Mutating a minibinder against uroporphyrinogen-III synthase

The target is uroporphyrinogen-III synthase from Methylosinus, possibly one domain of it: MSRVLVTRARDDAERTAEKLRRLGHEPILAPVTEIVATGAAIPRESFDAVLATSARALRHAGEDVETLRDVPLYVVGARTAEAARARGLHVEASASDVAGLIALLRERFPTPRRFLYLAGRDRKDALEEFLRSCGHETRVVEIYHAQETAALPADALAAMACGEIDVVLHYSARSAALFLALTQGRVEARRIEAVAHLALSADVARVLRGAGCTHVRVASSPNEDSLLQSSRAPPVVSRRAPGPE

The starting binder has 94 residues: GRRTISFKASESAFREAAESYRRNKMTPRGRFIWIIYLFFQVSDEEDNEDSASFLARVLRLASASDGIRVEDVEIRRDGGRATATVTLSERDDR

Predicted structure:
Amino acid sequence: MSRVLVTRARDDAERTAEKLRRLGHEPILAPVTEIVATGAAIPRESFDAVLATSARALRHAGEDVETLRDVPLYVVGARTAEAARARGLHVEASASDVAGLIALLRERFPTPRRFLYLAGRDRKDALEEFLRSCGHETRVVEIYHAQETAALPADALAAMACGEIDVVLHYSARSAALFLALTQGRVEARRIEAVAHLALSADVARVLRGAGCTHVRVASSPNEDSLLQSSRAPPVVSRRAPGPE
Amino acid sequence: GRRTISFKASESAFREAAESYRRNKMTPRGRFIWIIYLFFQVSDEEDNEDSASFLARVLRLASASDGIRVEDVEIRRDGGRATATVTLSERDDR
Repeated sequence: MSRVLVTRARDDAERTAEKLRRLGHEPILAPVTEIVATGAAIPRESFDAVLATSARALRHAGEDVETLRDVPLYVVGARTAEAARARGLHVEASASDVAGLIALLRERFPTPRRFLYLAGRDRKDALEEFLRSCGHETRVVEIYHAQETAALPADALAAMACGEIDVVLHYSARSAALFLALTQGRVEARRIEAVAHLALSADVARVLRGAGCTHVRVASSPNEDSLLQSSRAPPVVSRRAPGPE
Repeated sequence: GRRTISFKASESAFREAAESYRRNKMTPRGRFIWIIYLFFQVSDEEDNEDSASFLARVLRLASASDGIRVEDVEIRRDGGRATATVTLSERDDR
């Protein structure tokens, strides 16, 4: 059993925590980012279809999203479909990823149409580029964005200060950098340097090593299952060390 | 008073700030240098506009309790080097 700090936004962090518990670990949630609604209004216009690539777009939409109940919705992922149905929306189809959604839209809409895209601010533009290339008219509404957390939870900081965290998971270079910034002045540098850090990729590890972390492991593949497999190996340094020498 | 701080992505400036950090003796200026340099390790392939906004938000969070206000952050990239220009204001009694 390892005590594993998870810094992902709360919704992702809870899913990671469930996986960690099934592996026999104790997750400790310390999000460095939060997902915040923008408050953007849904246009009162006619659309041939609505698109969403993340459940966040449905969960963070205001009450006016429900005016779209009669418009067919195309989504990426089962969680997005579930979130849409929970808002009373009609999920016409879902795909497993953005490439799959693009293939579906190409088949279903061979002539130019009007789309409403319920999106996050922080997004890749492959879907928008496809829609533009086909001559579709797309209205994009940014429903949510990621916002940096002002502080880590006090219980997580205390656990780190007492050497009670065995492993910290890092999914991106930005979140690793933010984690390091948020612990500065709250946890002794020696505690942060000595704990095991699991990095999703080499770019993430570079940030951690550059900050002086000496026990950094990189997942064999850039996915969560590989990252969590790295957490089964014994830590390189002792857990709950008695403090720096 | 208002001051402008410009930082290059230099290993020597970061090493000095990082050593102060490890000894728990980091000055407010050292904290800024450390955060800026740490951010530049994140990647230069990110959007410059988004990167400047992110750095500004992190610096504001880090300086909230020090009587220092981050007024503006600008990132410029030239020939593979990056600098951040940070405009600060400080209270007289810091």

The site is mostly helical. Target A177, L178, L180, A181, L182 and A211 offer nonpolar surface, bordered by polar and charged residues such as E148, R174, Q184, E193 and R206. The binder meets it with three helices and nearby loops. Every structure here is a prediction, and every binding outcome is computed from those structures, not measured. Each variant is compared with the template, the best design up to that point. Mutations are always in the binder.

The first variant combines F14→Q and D50→P. F14, in helix 1, grazes target G210, while D50, in a loop, forms a salt bridge with target R174. Predicted affinity is far lower, and the template stays. The model cannot place this binder reliably, so there are no new contacts to read. Proline removes a charge and restricts the backbone, and glutamine is more polar than phenylalanine, so either could be responsible.

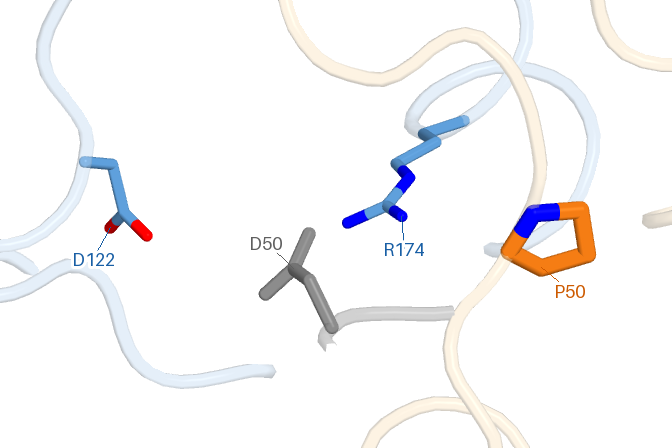
D50→P near target D122 and R174, laid onto the template's pose, with the old side chain gray, the new one orange and target residues blue. Only one of the repeated predictions is pictured each time, with dashes for its possible hydrogen bonds; only those that persist from model to model count as bonds in the text.

Next come Y21→R and R57→T. The ring of Y21, in helix 1, rests against target Q184 and A189, and R57, in helix 3, pairs with target E148. The variant is predicted to bind much worse and is set aside. Its position on the target is uncertain. Threonine has neither the reach nor the charge for the salt bridge, and arginine probably covers the surface less well than a flat ring.

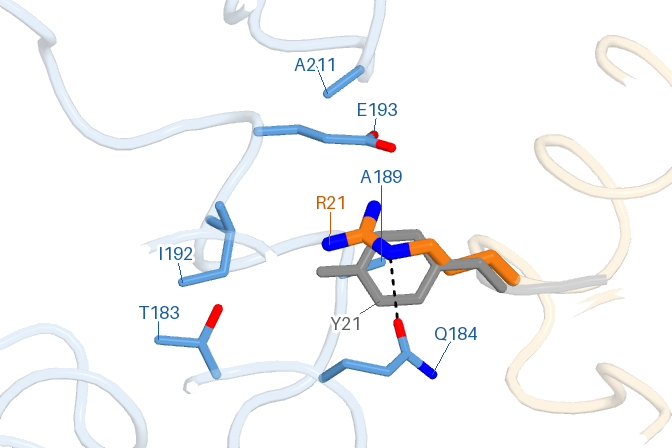
Y21→R with target residues including Q184, A189 and E193.

A18→L and V58→L enlarge two nonpolar side chains. A18, in helix 1, has no consistent target contact, and V58, in helix 3, only skims target L178 and A181. The pair is predicted to strengthen binding and enters the template. L58 now sits firmly against target L178, and L18 just reaches target E193, A211 and G212. Binder F54 and L61 gain contact with target L178 and L182 respectively, and binder Y21 hydrogen-bonds to the backbone of target V187. The leucines plausibly fill spare room, though their contributions cannot be separated.

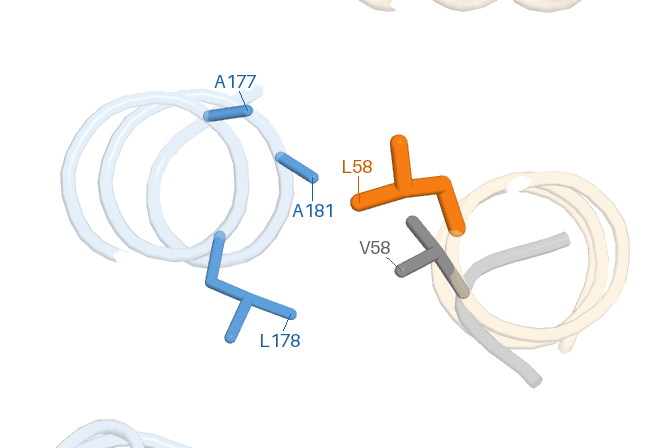
V58→L beside target A177, L178 and A181.

The following variant carries M26→Q, Q41→E and L61→R. Loop residue M26 brushes target Q184, Q41 in helix 2 lightly meets target R206 and V207, and L61 in helix 3 lies against target A150 and L182. The set is computed to be strongly unfavorable and is not kept. No dependable complex emerges. All three positions become more polar and two gain a charge, but this variant alone cannot show which matters.

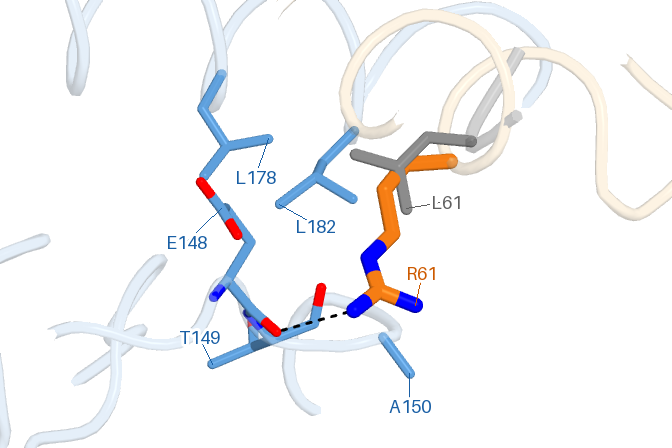
L61→R among target E148, T149, A150, L178 and L182.

R31→K and D50→E both preserve charge. R31, in helix 2, touches and hydrogen-bonds to target Q184. D50 pairs with target R174, with the like charge of target D122 close by. Together they are predicted to weaken binding greatly, and both are dropped. K31 still touches Q184 but makes no hydrogen bond, E50 has no lasting contact, and binder V42 loses target R174. Side-chain length and shape seem to matter here as well as charge.

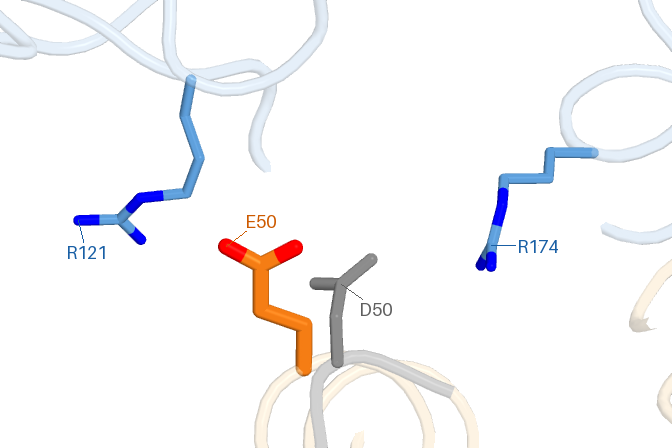
D50→E near target R121 and R174.

Then come N24→G and L38→I. N24, in a loop, has a glancing contact with target E188, and L38, in helix 2, rests on target L180 and A211. Predicted affinity is higher, and this becomes the template. G24 makes no regular contact, while I38 keeps both partners and adds target A177, which binder F54 now touches too. Isoleucine branches closer to the backbone and may fit this patch more snugly, although glycine could also help by easing the turn of the loop.

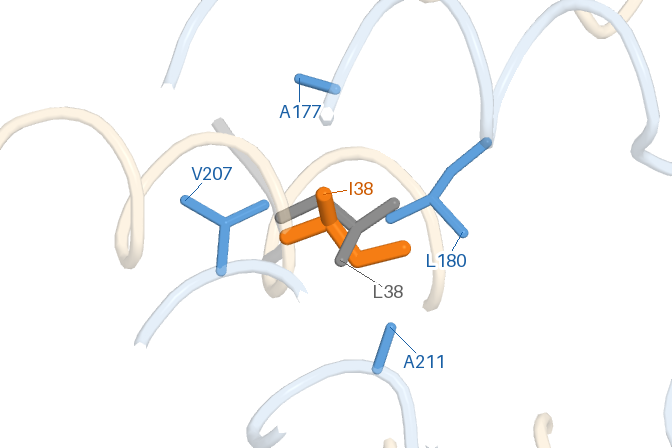
L38→I with target A177, L180, V207 and A211.

R31→T, F54→M and R57→T are tried together. R31 leans on target Q184. In helix 3, F54 covers target R174, A177 and L178, and R57 makes its salt bridge to target E148. The trio is predicted to impair binding severely and is discarded. The model finds no convincing arrangement for the pair of proteins. Shortening two arginines and replacing a rigid ring with a flexible chain probably strips away too much contact.

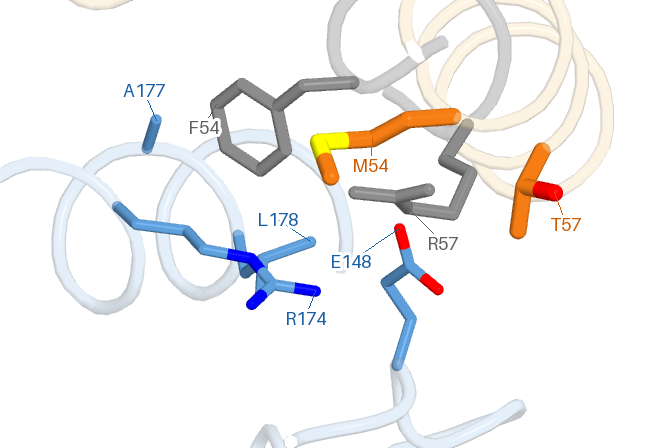
F54→M and R57→T with target E148, R174, A177 and L178.

I38→A and Q41→V both alter helix 2. I38 contacts target A177, L180 and A211, while Q41 lies against target V207 and shares a backbone hydrogen bond with target R206. The result is predicted to bind far worse, so the template stands. A38 only grazes A211, and V41 loses hold of the target. Binder W34 and F39 pick up contacts, but binder Y21, I35 and V42 each give some up. The shorter side chains likely leave gaps that this rearrangement does not make good.

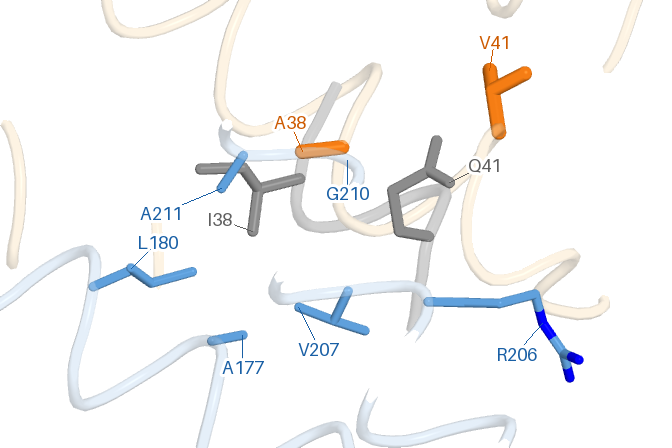
I38→A and Q41→V facing target A177, L180, R206, V207 and A211.

Another variant pairs Y21→P with V42→K. Y21 spans target Q184, E188 and A189 and hydrogen-bonds to the backbone of target V187. V42, just after helix 2, nestles among target A173, R174 and V207. Predicted affinity is much lower, and neither mutation is retained. The binder has no well-defined placement. Proline removes the ring and may distort helix 1, while lysine would bring a positive charge close to target R174.

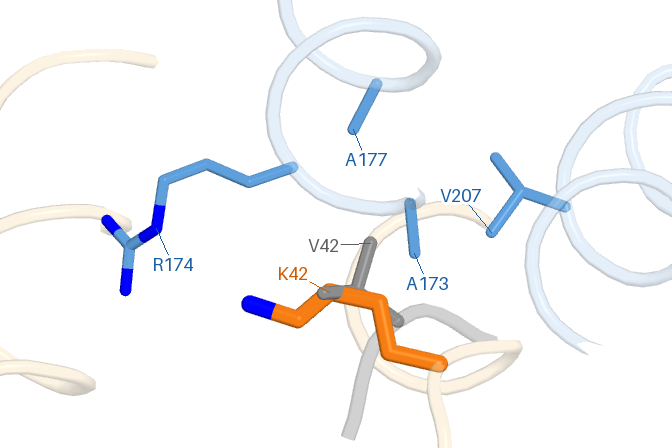
V42→K beside target A173, R174, A177 and V207.

R22→I and M26→I introduce two isoleucines. R22, in helix 1, forms a salt bridge with target E193, and M26 is in slight contact with target Q184. This combination is computed to be highly unfavorable and is left behind. The modelled complex is too uncertain to interpret. Losing the charge pair is a reasonable explanation, though a branched side chain may also suit the loop poorly.

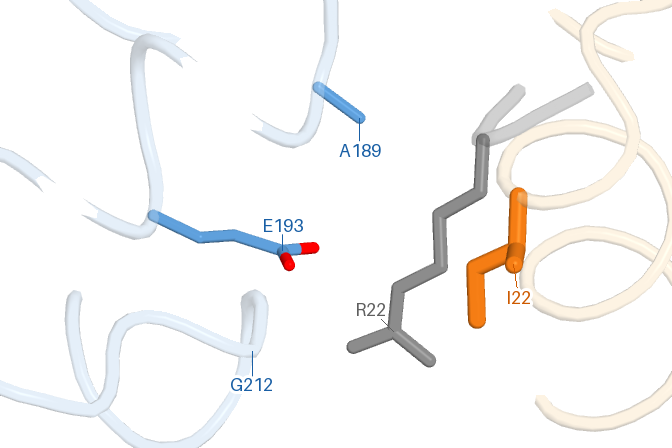
R22→I, laid onto the template's pose, near target A189, E193 and G212.

V42→A comes with S51→V. V42 touches target A173, R174 and V207, and S51, in helix 3, just reaches target R174. They are predicted to weaken binding sharply, leaving the template unchanged. A42 keeps A173 and V207 but not R174, and V51 has no stable contact. Binder F54 and L61 gain contact with target E148 while losing nonpolar partners, A177 and L178 for the first and L182 for the second. This suggests that helix 3 slips off the hydrophobic patch.

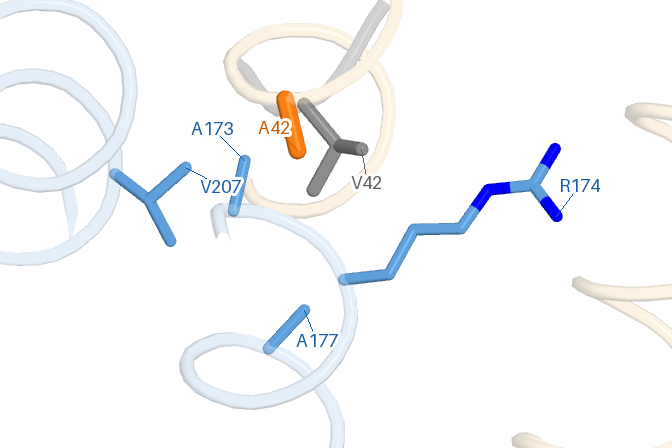
V42→A with target A173, R174, A177 and V207.

Y21→R returns, now with Q41→T. Y21 has its contacts with target Q184, V187, E188 and A189, and Q41 meets target R206 and V207. This variant is predicted to bind much worse and is not adopted. R21 hydrogen-bonds to Q184, touches A189 and forms a salt bridge with target E193, but lets go of V187 and E188. T41 only skims R206, and binder F14 loses target A211. The new salt bridge apparently cannot offset these losses.

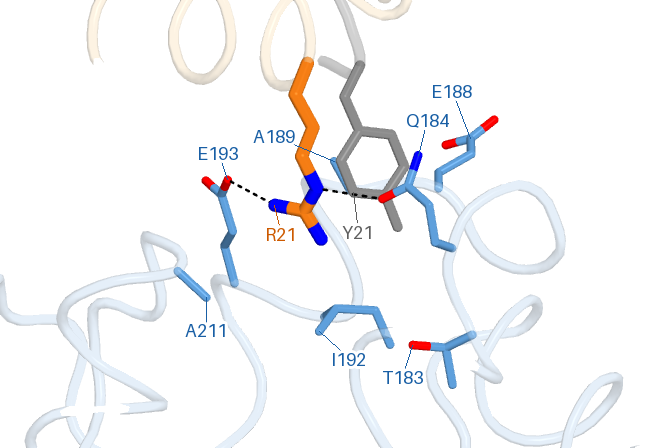
Y21→R with target residues including Q184, E188, A189 and E193.

F14→M and Y21→F both change helix 1. F14 lies against target G210 and A211, and Y21 still reaches from target Q184 to A189, hydrogen-bonding to the V187 backbone. The pair is predicted to impair binding, and the template is kept. M14 merely brushes G210 and F21 retains only A189, although binder W34 gains target A211. Phenylalanine lacks the hydroxyl that probably anchors the tyrosine ring, but thinner contact at position 14 may share the blame.

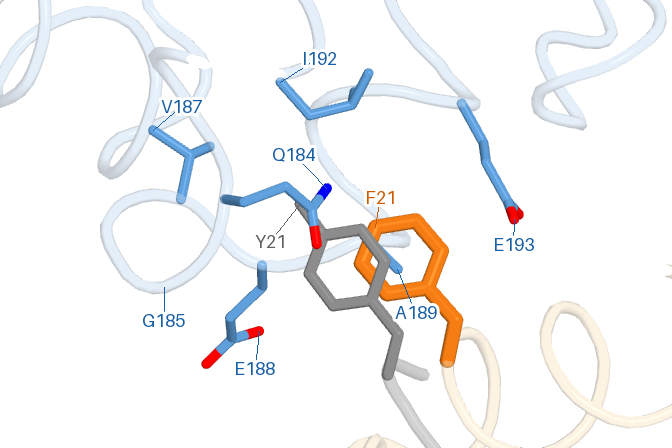
Y21→F with target residues including Q184, V187, E188 and A189.

L18→R, I38→F and Q41→G follow. L18 lightly touches target E193, A211 and G212, I38 sits on target A177, L180 and A211, and Q41 engages target R206 and V207. Predicted affinity is far lower, and all three are discarded. No trustworthy pose is found. Phenylalanine may be too bulky for the space that isoleucine fills, glycine removes a side chain and tends to loosen helices, and arginine puts a charge at a possibly sheltered position.

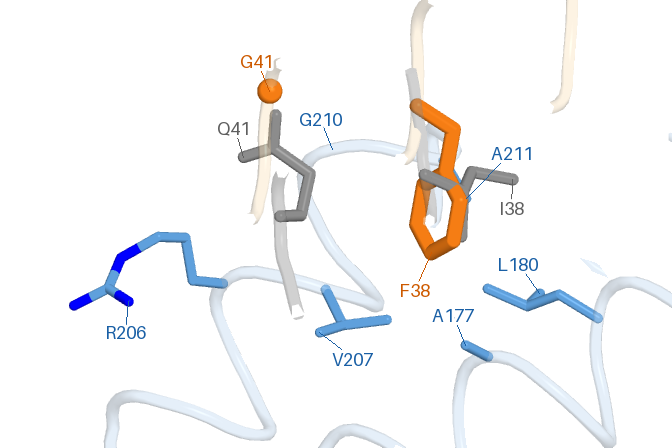
I38→F and Q41→G facing target A177, L180, R206, V207 and A211.

M26→Q and L61→R reappear, this time with D93→S. M26 grazes target Q184, L61 contacts target A150 and L182, and D93, near the end of the chain, has no persistent contact. The set is predicted to improve binding and becomes the template. Q26 hydrogen-bonds to Q184. R61 lays its carbon chain along target L178, A181 and L182 and hydrogen-bonds to the backbone of target E148 and T149. S93 stays free of the target. Binder Y21, R22 and W34 gain hydrogen bonds, while binder F54 loses target A177 and L178.

Arginine seems to suit position 61 because it offers both a nonpolar stem and a polar tip. The earlier loss with the same glutamine and arginine now points toward Q41→E, though the template and position 93 also differ between the two variants.

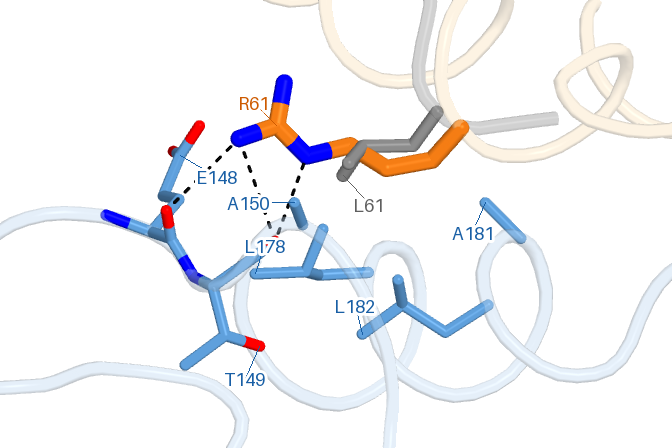
L61→R among target E148, T149, L178, A181 and L182.

R57→F and A62→Y put rings on helix 3. R57 pairs with target E148, and A62 sits close against target A181 and Q184. They are computed to be very unfavorable and are not carried forward. The model cannot settle the binder on the site. Phenylalanine abolishes the salt bridge, and tyrosine probably has too little room where alanine fits.

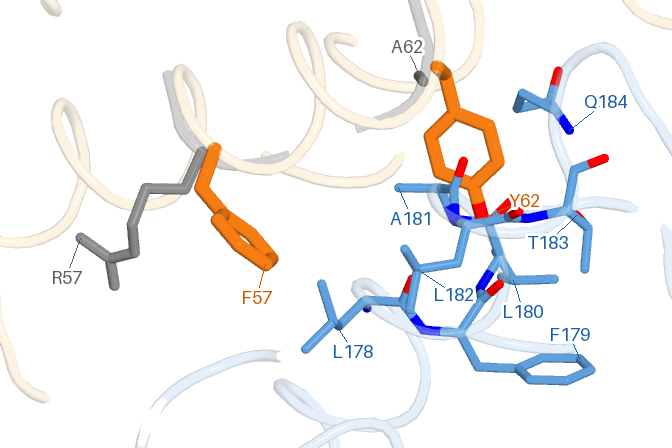
A62→Y and R57→F, laid onto the template's pose, with target L178 through Q184.

E11→D, F14→M and R22→M all fall in helix 1. E11 has no regular target contact, F14 touches target A211, and R22 pairs with target E193 and hydrogen-bonds to the backbone of target G212. The variant is predicted to bind far worse, and the template holds. Its placement is unreliable. Methionine can make neither of the polar interactions of R22, a likely cost on top of losing the ring at position 14.

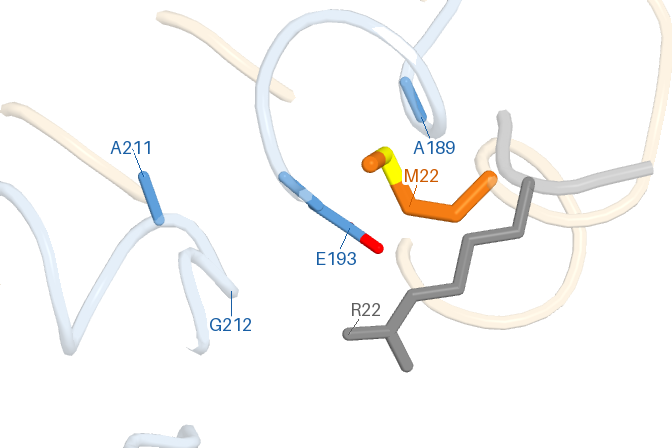
R22→M, laid onto the template's pose, near target A189, E193, A211 and G212.

The best design carries A18→L, N24→G, M26→Q, L38→I, V58→L, L61→R and D93→S. It is predicted to bind far better than the starting binder, with a confidently modelled interface. Its sequence is: GRRTISFKASESAFREALESYRRGKQTPRGRFIWIIYIFFQVSDEEDNEDSASFLARLLRRASASDGIRVEDVEIRRDGGRATATVTLSERDSR

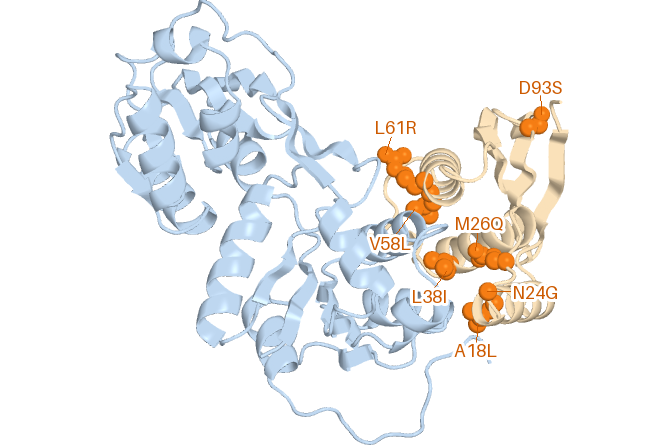
The final complex, with the target pale blue, the binder pale orange and the side chains that differ from the start as orange spheres.

Because every variant changes several residues, the preferences at single positions are inferences. The predictions favor a closely fitted nonpolar center, with binder W34, I35, I38 and L58 covering target A177, L178, L180, A181 and A211. They favor medium-sized aliphatic side chains at binder positions 38 and 58, valine at 42, rings at 14 and 54, and a small residue at 62.

Around that center, they favor polar groups with the right reach. Binder R22 and R57 pair with target E193 and E148, binder Y21 and Q26 hydrogen-bond to target Q184, and binder Y21 and R61 reach the target backbone. Binder Q41 lies along target R206 and V207, and every variant that replaces it, R31 or D50 is predicted to bind much worse. The changes to avoid, by these predictions, are removing the arginines that face glutamates, replacing Y21, shrinking I38 or V42, putting rings at 38 or 62, and introducing proline at the interface.